Client: A lysine on one strand of my target, a bacterial 3-hydroxydecyl-(acyl carrier protein) dehydratase, meets two heavy-chain loops of my antibody Fv.

The target is: MFSSDEICQLIPHAGAMCLIDFVEKWDKDSILCTTQTHQKQDNPLLSNGILHTSALIEYGAQAMAVHGALIAKESKEKMQKGYLAALRGIDFYQNAEINSVTSPLVIEATRRLASHGNMIYDFLITSEGENLISGRATVVAIFND

The starting design is: VH: QVQLQESGPGLVKPSETLSLTCTVSGFSIKDYYWHWVRQAPGKGLEWLGVISTSGKTNYNTPFTSRLTISVDTSKNQFSLKLSSVTAADTAVYYCARQYLRAFDHWGQGTLVTVSS VL: EIVLTQSPDFQSVTPKEKVTITCRASQSVSFVLHWYQQKPDQSPKLLIKHVSTLLSGIPSRFSGSGSGTDFTLTINSLEAEDAATYYCQQSFSLPLTFGQGTKLEIK

Computed backbone of the complex, before any changes:
Amino acid sequence: MFSSDEICQLIPHAGAMCLIDFVEKWDKDSILCTTQTHQKQDNPLLSNGILHTSALIEYGAQAMAVHGALIAKESKEKMQKGYLAALRGIDFYQNAEINSVTSPLVIEATRRLASHGNMIYDFLITSEGENLISGRATVVAIFND
Amino acid sequence: QVQLQESGPGLVKPSETLSLTCTVSGFSIKDYYWHWVRQAPGKGLEWLGVISTSGKTNYNTPFTSRLTISVDTSKNQFSLKLSSVTAADTAVYYCARQYLRAFDHWGQGTLVTVSS
Amino acid sequence: EIVLTQSPDFQSVTPKEKVTITCRASQSVSFVLHWYQQKPDQSPKLLIKHVSTLLSGIPSRFSGSGSGTDFTLTINSLEAEDAATYYCQQSFSLPLTFGQGTKLEIK
Repeated sequence: MFSSDEICQLIPHAGAMCLIDFVEKWDKDSILCTTQTHQKQDNPLLSNGILHTSALIEYGAQAMAVHGALIAKESKEKMQKGYLAALRGIDFYQNAEINSVTSPLVIEATRRLASHGNMIYDFLITSEGENLISGRATVVAIFND
Repeated sequence: QVQLQESGPGLVKPSETLSLTCTVSGFSIKDYYWHWVRQAPGKGLEWLGVISTSGKTNYNTPFTSRLTISVDTSKNQFSLKLSSVTAADTAVYYCARQYLRAFDHWGQGTLVTVSS
Repeated sequence: EIVLTQSPDFQSVTPKEKVTITCRASQSVSFVLHWYQQKPDQSPKLLIKHVSTLLSGIPSRFSGSGSGTDFTLTINSLEAEDAATYYCQQSFSLPLTFGQGTKLEIK
């Protein structure tokens, strides 16, 4: 389990833009993260006081980036940049305002491919066992050192 | 090294309660979700229920009135009680660990026969 | 409840041939579908998690594919030790469910 301070050091996001609170479990292929930052009034993804379901894509992207950074840390590399390059097969299962969800978000991602910083993941975000969004994303990470 | 081992009576009379224990070695039981799965002779796998890290349980619909799953963290064990058994409950019973949504470790299974 | 239907129920196969087993879900399970192998008188063994991720120690002749409602387990060059019953399983929604199983035997 990793705290938010440790997580924010792994990826190129800081302050309120670091959306993940904890890494609960992970292995070389998959990660499970949790967070309550969707409930915060200073959430940078709010639009007119509403956290839209599309914001969950950024939550997914950050979990994927954290997973990539954890893998890279074992080979003593540090992620300098990361960005979401592609999305495919996005399904949402509820049309709720996400900032009104009272339980933690659970973000799960499974890596399908990794080549020269290009990573393809499948992801699923739930709250209290209820599905919110699923899809596939391509994340590009740039490492140095 | 992770190991799961089912234990309990192999024979149970109809209308009585089937009681099994799964002993876990190699890690702490409180850190994972734990499942019971059964398999009637010659049949497929049937999910019975789960207990979470917080002690919350979910049971498969046919078993909601008869099934209890509990955990004993001091003994690193979790258990199954199935009340009011009939011959239809004769099966091999497996305990399993959930890790990242999959059942990555299984006990060896124990046959429980329900017979007069 | 999400019903998983496997095809075929049974197949007798020649060593070194390709085997394909399908699993169809009654509604989407996204990528949260797993495959288990069970040999006679043994516990199930996790082969593939999340559609296509092979567990450590599983031979590369095994592969999985699919998404949503349609999934496939493939054995590209069957070995005698692959004679077993194969189950798909979804953990997308409660209650968790298994397919009815596919039994492979060696000719």

Consultant: That is Lys25. Every structure and outcome here comes from computation, with nothing measured at the bench. Numbering is sequential along each chain; H: and L: mark the antibody's heavy and light chains, and target residues have no prefix.

Client: Would you keep or drop the variant with H:tyrosine 32 to tryptophan and L:serine 52 to threonine?

Consultant: Drop it; predicted binding suffers. In CDR-H1, H:Trp32 rests against Lys25 as the tyrosine does, and in CDR-L2, L:Thr52 retains the hydrogen bond to Arg112. Neighbouring L:Thr53 loses its own bond to Arg112, which may be the cost.

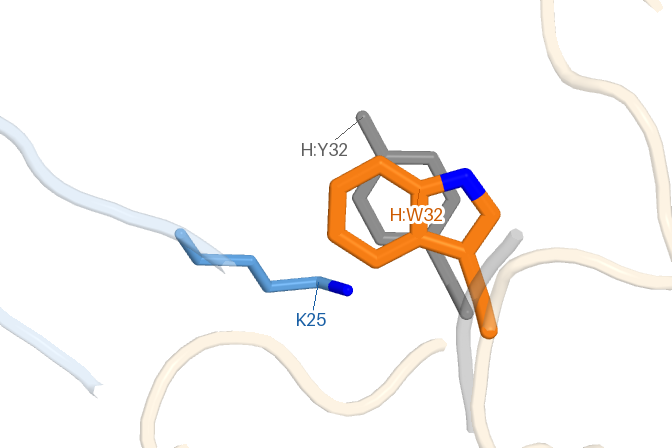
H:tyrosine 32 to tryptophan beside Lys25, with the old side chain gray, the new one orange and target residues blue. Each close-up shows one of several predicted models, with close polar atoms joined by dashes; only those that persist from model to model count as bonds in the text.

Client: I'm deciding whether to order H:tyrosine 99 to phenylalanine with L:valine 51 to alanine. Does it bind better or worse?

Consultant: Better; predicted binding improves, so both swaps carry forward. H:Phe99 in CDR-H3 gives up the hydroxyl's bond to the Trp26 backbone but stays against Lys25. L:Ala51, like the valine, only grazes Arg112. A new hydrogen bond from L:His50 to Ser30 may contribute.

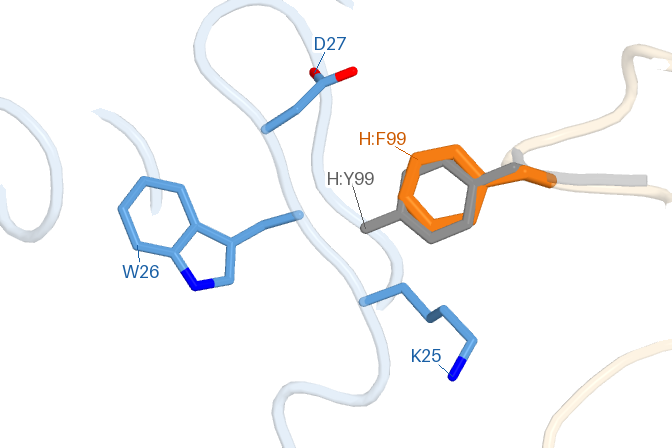
H:tyrosine 99 to phenylalanine, with Lys25, Trp26 and Asp27.

Client: Would H:arginine 101 to asparagine with L:alanine 51 to tyrosine lose grip?

Consultant: Yes, its modelled grip loosens sharply. H:Arg101 in CDR-H3 lies against Glu108 and forms a salt bridge that neutral asparagine cannot supply. The variant has no reliable placement, though, and the bulky tyrosine could also be responsible.

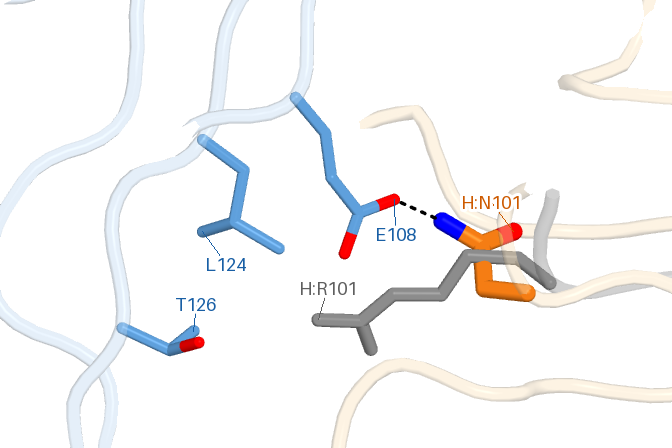
H:arginine 101 to asparagine, with Glu108, Leu124 and Thr126.

Client: Keep or drop H:lysine 56 to tyrosine with H:phenylalanine 99 to leucine?

Consultant: Drop it; predicted binding suffers badly. H:Tyr56 in CDR-H2 forfeits the salt bridge to Glu128 and finds no stable partner. H:Leu99 still meets Lys25, and H:Leu100 gains Leu32, but the L:His50 bond to Ser30 disappears. Losing either the charge or the ring could matter.

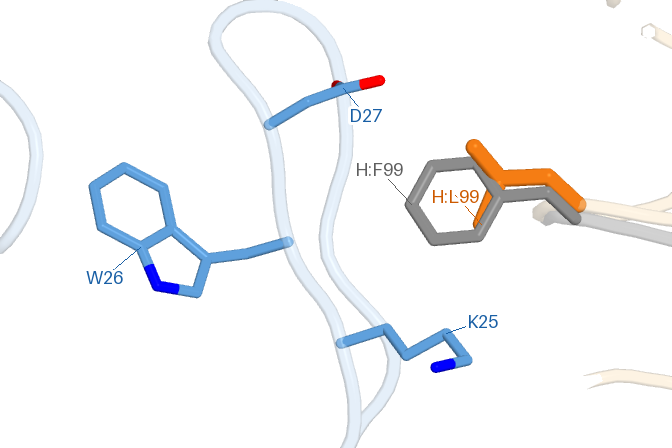
H:phenylalanine 99 to leucine, with Lys25, Trp26 and Asp27.

Client: Is L:histidine 50 to tyrosine with L:serine 93 to leucine better or worse than the best design so far?

Consultant: Worse; computed binding drops. L:Tyr50 preserves the packing against Thr110 and the backbone bond to Arg112, but loses histidine's hydrogen bonds to Ser30 and Thr110. That seems the likelier cause, since L:93 hardly reaches Asn131 with either side chain.

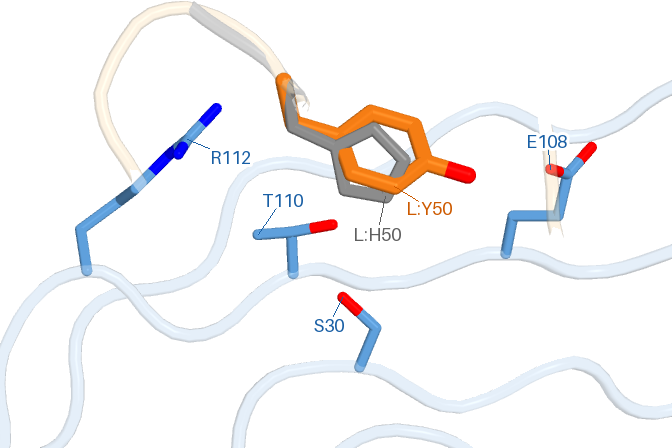
L:histidine 50 to tyrosine, with Ser30, Glu108, Thr110 and Arg112.

Client: Would H:tyrosine 32 to glutamate with L:phenylalanine 92 to tyrosine loosen the hold?

Consultant: Yes, the predicted hold weakens greatly. H:Glu32 trades packing for a salt bridge with Lys25, and H:Leu100 gains Leu32. In CDR-L3, L:Tyr92 stays against Leu124 and Asn131 and hydrogen-bonds to Tyr93 and Asn131, but no longer packs with Tyr93. Perhaps this patch prefers a nonpolar ring, though the contacts don't explain so large a fall.

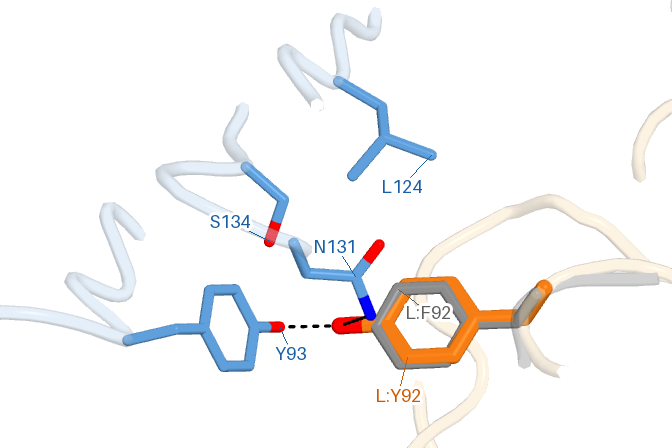
L:phenylalanine 92 to tyrosine, with Tyr93, Leu124, Asn131 and Ser134.

Client: Would you keep H:aspartate 31 to isoleucine with H:arginine 101 to tyrosine?

Consultant: Drop it; expected binding suffers severely, and no dependable pose emerges. Beforehand, H:Asp31 makes a backbone hydrogen bond to Lys25 and H:Arg101 pairs with Glu108. Tyrosine offers bulk without the positive charge, a plausible cause that can't be separated from the isoleucine's effect.

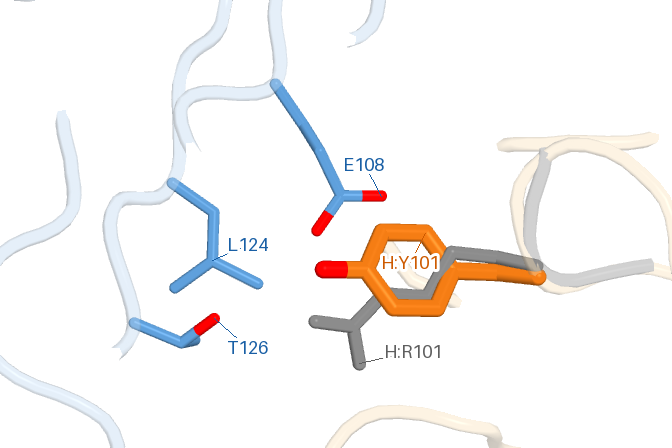
H:arginine 101 to tyrosine, laid onto the earlier design's pose, with Glu108, Leu124 and Thr126.

Client: Does H:lysine 56 to phenylalanine with H:arginine 101 to lysine bind better or worse?

Consultant: Far worse, by prediction. H:Lys101 maintains the packing and salt bridge with Glu108, but H:Phe56 loses Glu128. The bonds from H:Asp31 to Lys25 and L:His50 to Ser30 also go, although H:Leu100 picks up Leu32. Both aromatic replacements of H:Lys56 accompany large losses, suggesting that its charge matters.

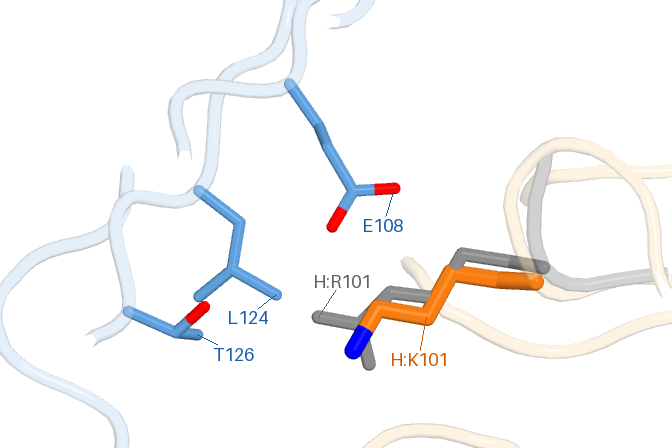
H:arginine 101 to lysine, with Glu108, Leu124 and Thr126.

Client: If L:serine 52 to proline with L:phenylalanine 92 to leucine were made, would it lose grip?

Consultant: Yes, its computed grip slackens greatly, and its placement becomes uncertain. Proline lacks serine's hydroxyl for bonding to Arg112 and constrains the loop. Leucine may cover Tyr93, Leu124 and Asn131 less well than the flat ring. Either could be to blame.

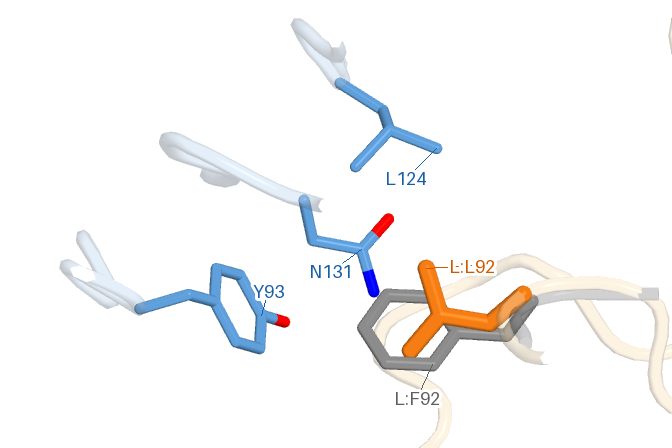
L:phenylalanine 92 to leucine, with Tyr93, Leu124 and Asn131.

Client: Keep or drop H:tyrosine 32 to aspartate with L:phenylalanine 31 to tryptophan?

Consultant: Keep it; predicted binding improves, making this the best design so far. H:Asp32 replaces packing against Lys25 with a salt bridge. In CDR-L1, L:Trp31 still covers Asp122, Phe123 and Leu124, reaches Thr110, and hydrogen-bonds to the Phe123 backbone, which phenylalanine's ring cannot do. Together these apparently outweigh losing the L:His50 bond to Ser30.

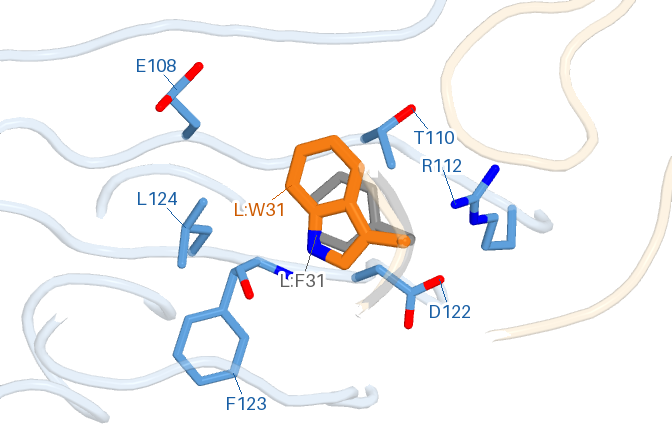
L:phenylalanine 31 to tryptophan, with Thr110, Asp122, Phe123 and Leu124.

Client: Is H:aspartate 32 to tyrosine, with H:leucine 100 to valine and L:phenylalanine 92 to arginine, better or worse?

Consultant: Worse; modelled binding drops steeply, leaving no trustworthy pose. The swaps remove the acid facing Lys25, shorten a side chain touching Lys25, Trp26, Ser30 and Leu32, and put a charge where a ring meets Tyr93 and Leu124. Their shares are unclear.

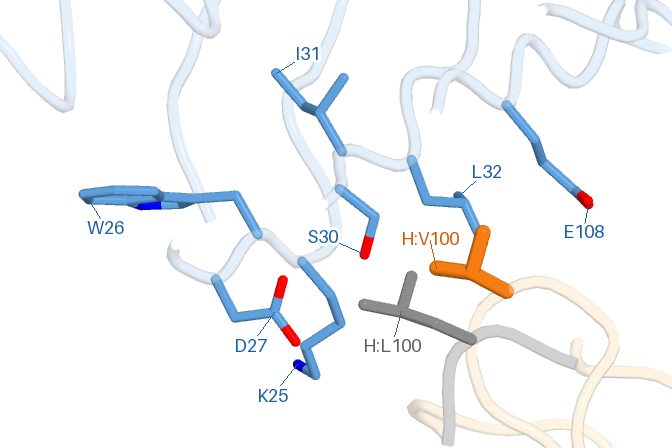
H:leucine 100 to valine, with Lys25, Trp26, Ser30 and Leu32.

Client: Would H:glutamine 98 to glutamate, L:alanine 51 to valine and L:serine 93 to asparagine cost grip?

Consultant: No, predicted grip stays about the same, and the swaps aren't adopted. L:Asn93 gains a hydrogen bond to Asn131 and L:His50 regains Ser30, while H:Leu100 leaves Trp26 and L:Thr53 loses its Arg112 bond. These may cancel. H:98 and L:51 still only brush Lys25 and Arg112, respectively.

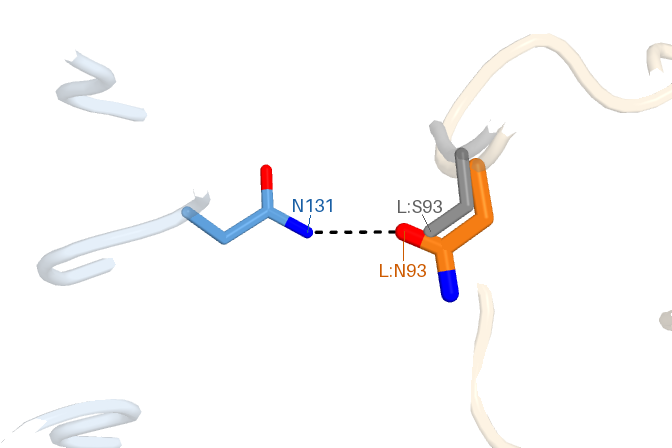
L:serine 93 to asparagine, with Asn131.

Client: Would you keep H:tyrosine 33 to asparagine, H:glutamine 98 to glutamate and H:leucine 100 to valine?

Consultant: Keep it; computed binding improves, and all three carry forward. H:Val100 stays on Lys25 but exchanges Trp26, Ser30 and Leu32 for Glu108. H:Asn33 loses tyrosine's faint touch on Lys25, and H:Glu98 remains marginal. Framework residue L:Lys49 gains packing and a salt bridge with Asp29, so the interface may settle differently, though no single swap earns the credit.

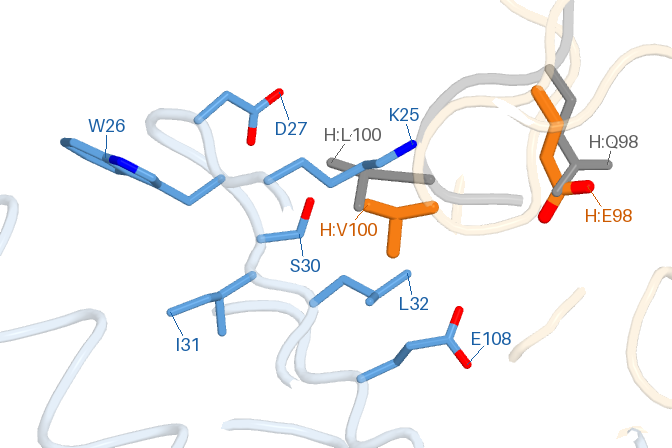
H:leucine 100 to valine and H:glutamine 98 to glutamate, with Lys25, Trp26, Ser30, Leu32 and Glu108.

Client: Does H:phenylalanine 99 to leucine with L:serine 30 to leucine bind better or worse?

Consultant: Worse; predicted binding falls a long way. H:Phe99 spans Lys25, Trp26 and Asp27, whereas leucine scarcely reaches Lys25. Also lost are the H:Asp31 bond to Lys25, H:Val100 packing with Glu108 and the L:Trp31 bond to Phe123. L:30 stays peripheral, near Tyr93 and Ser134, so I suspect the missing ring.

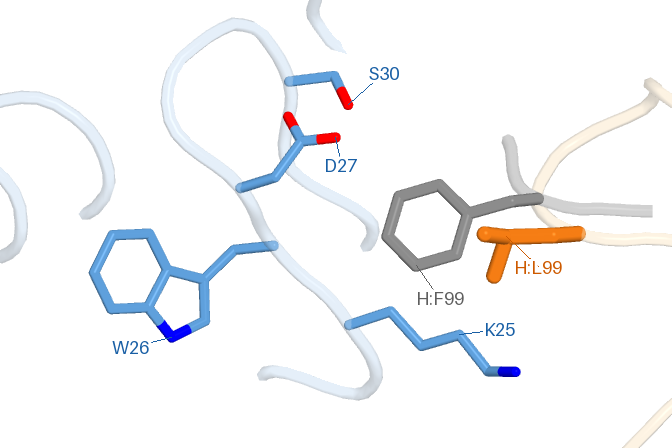
H:phenylalanine 99 to leucine, with Lys25, Trp26, Asp27 and Ser30.

Client: Would H:arginine 101 to proline with L:phenylalanine 92 to arginine lose grip?

Consultant: Yes, its expected grip loosens drastically, with no convincing bound arrangement. Proline cannot form the Glu108 salt bridge and may distort CDR-H3, while arginine probably suits the Tyr93 and Leu124 patch poorly.

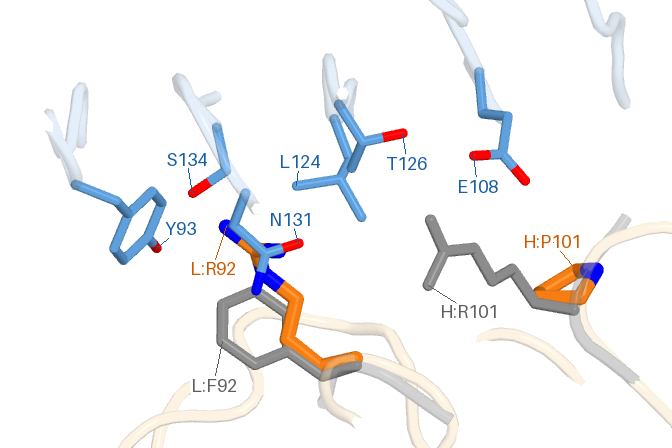
L:phenylalanine 92 to arginine and H:arginine 101 to proline, laid onto the earlier design's pose, with Tyr93, Glu108, Leu124 and Asn131.

Client: Which design comes out best overall?

Consultant: The one carrying H:Asp32, H:Asn33, H:Glu98, H:Phe99, H:Val100, L:Trp31 and L:Ala51, which is predicted to bind far better than the start, with a confidently modelled interface.

Its sequence is: VH: QVQLQESGPGLVKPSETLSLTCTVSGFSIKDDNWHWVRQAPGKGLEWLGVISTSGKTNYNTPFTSRLTISVDTSKNQFSLKLSSVTAADTAVYYCAREFVRAFDHWGQGTLVTVSS VL: EIVLTQSPDFQSVTPKEKVTITCRASQSVSWVLHWYQQKPDQSPKLLIKHASTLLSGIPSRFSGSGSGTDFTLTINSLEAEDAATYYCQQSFSLPLTFGQGTKLEIK

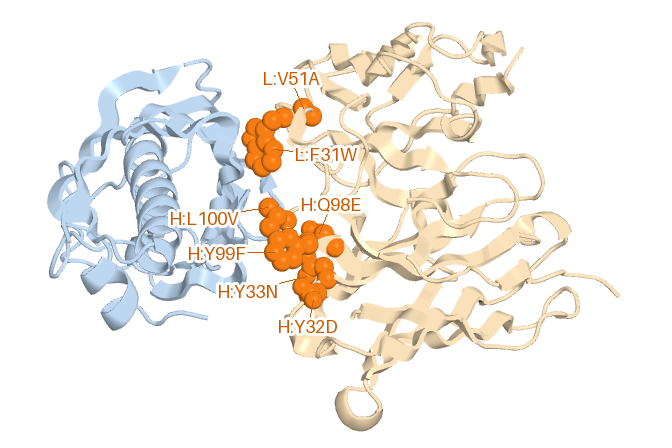
The whole final complex, with the target pale blue, the binder pale orange and side chains that differ from the start as orange spheres.

Client: So what does this target want from a binder?

Consultant: The predictions favor complementary charges: H:Asp32 at Lys25, H:Arg101 at Glu108, H:Lys56 at Glu128, and L:Lys49 at Asp27 and Asp29. They also favor aromatic rings over the strands, with H:Phe99 across Lys25 to Asp27 beside a compact H:Val100, L:Trp31 over Thr110 and Asp122 to Leu124, and L:Phe92 against Tyr93, Leu124 and Asn131. Polar L:His50 and L:Ser52 supply hydrogen bonds to Thr110 and Arg112.

They argue against replacing H:Arg101, H:Lys56 or L:Phe92, and against leucine at H:99 or tyrosine at L:50. A new salt bridge or hydrogen bond doesn't guarantee a predicted gain, and because the swaps come in groups, each preference for a single position remains an inference.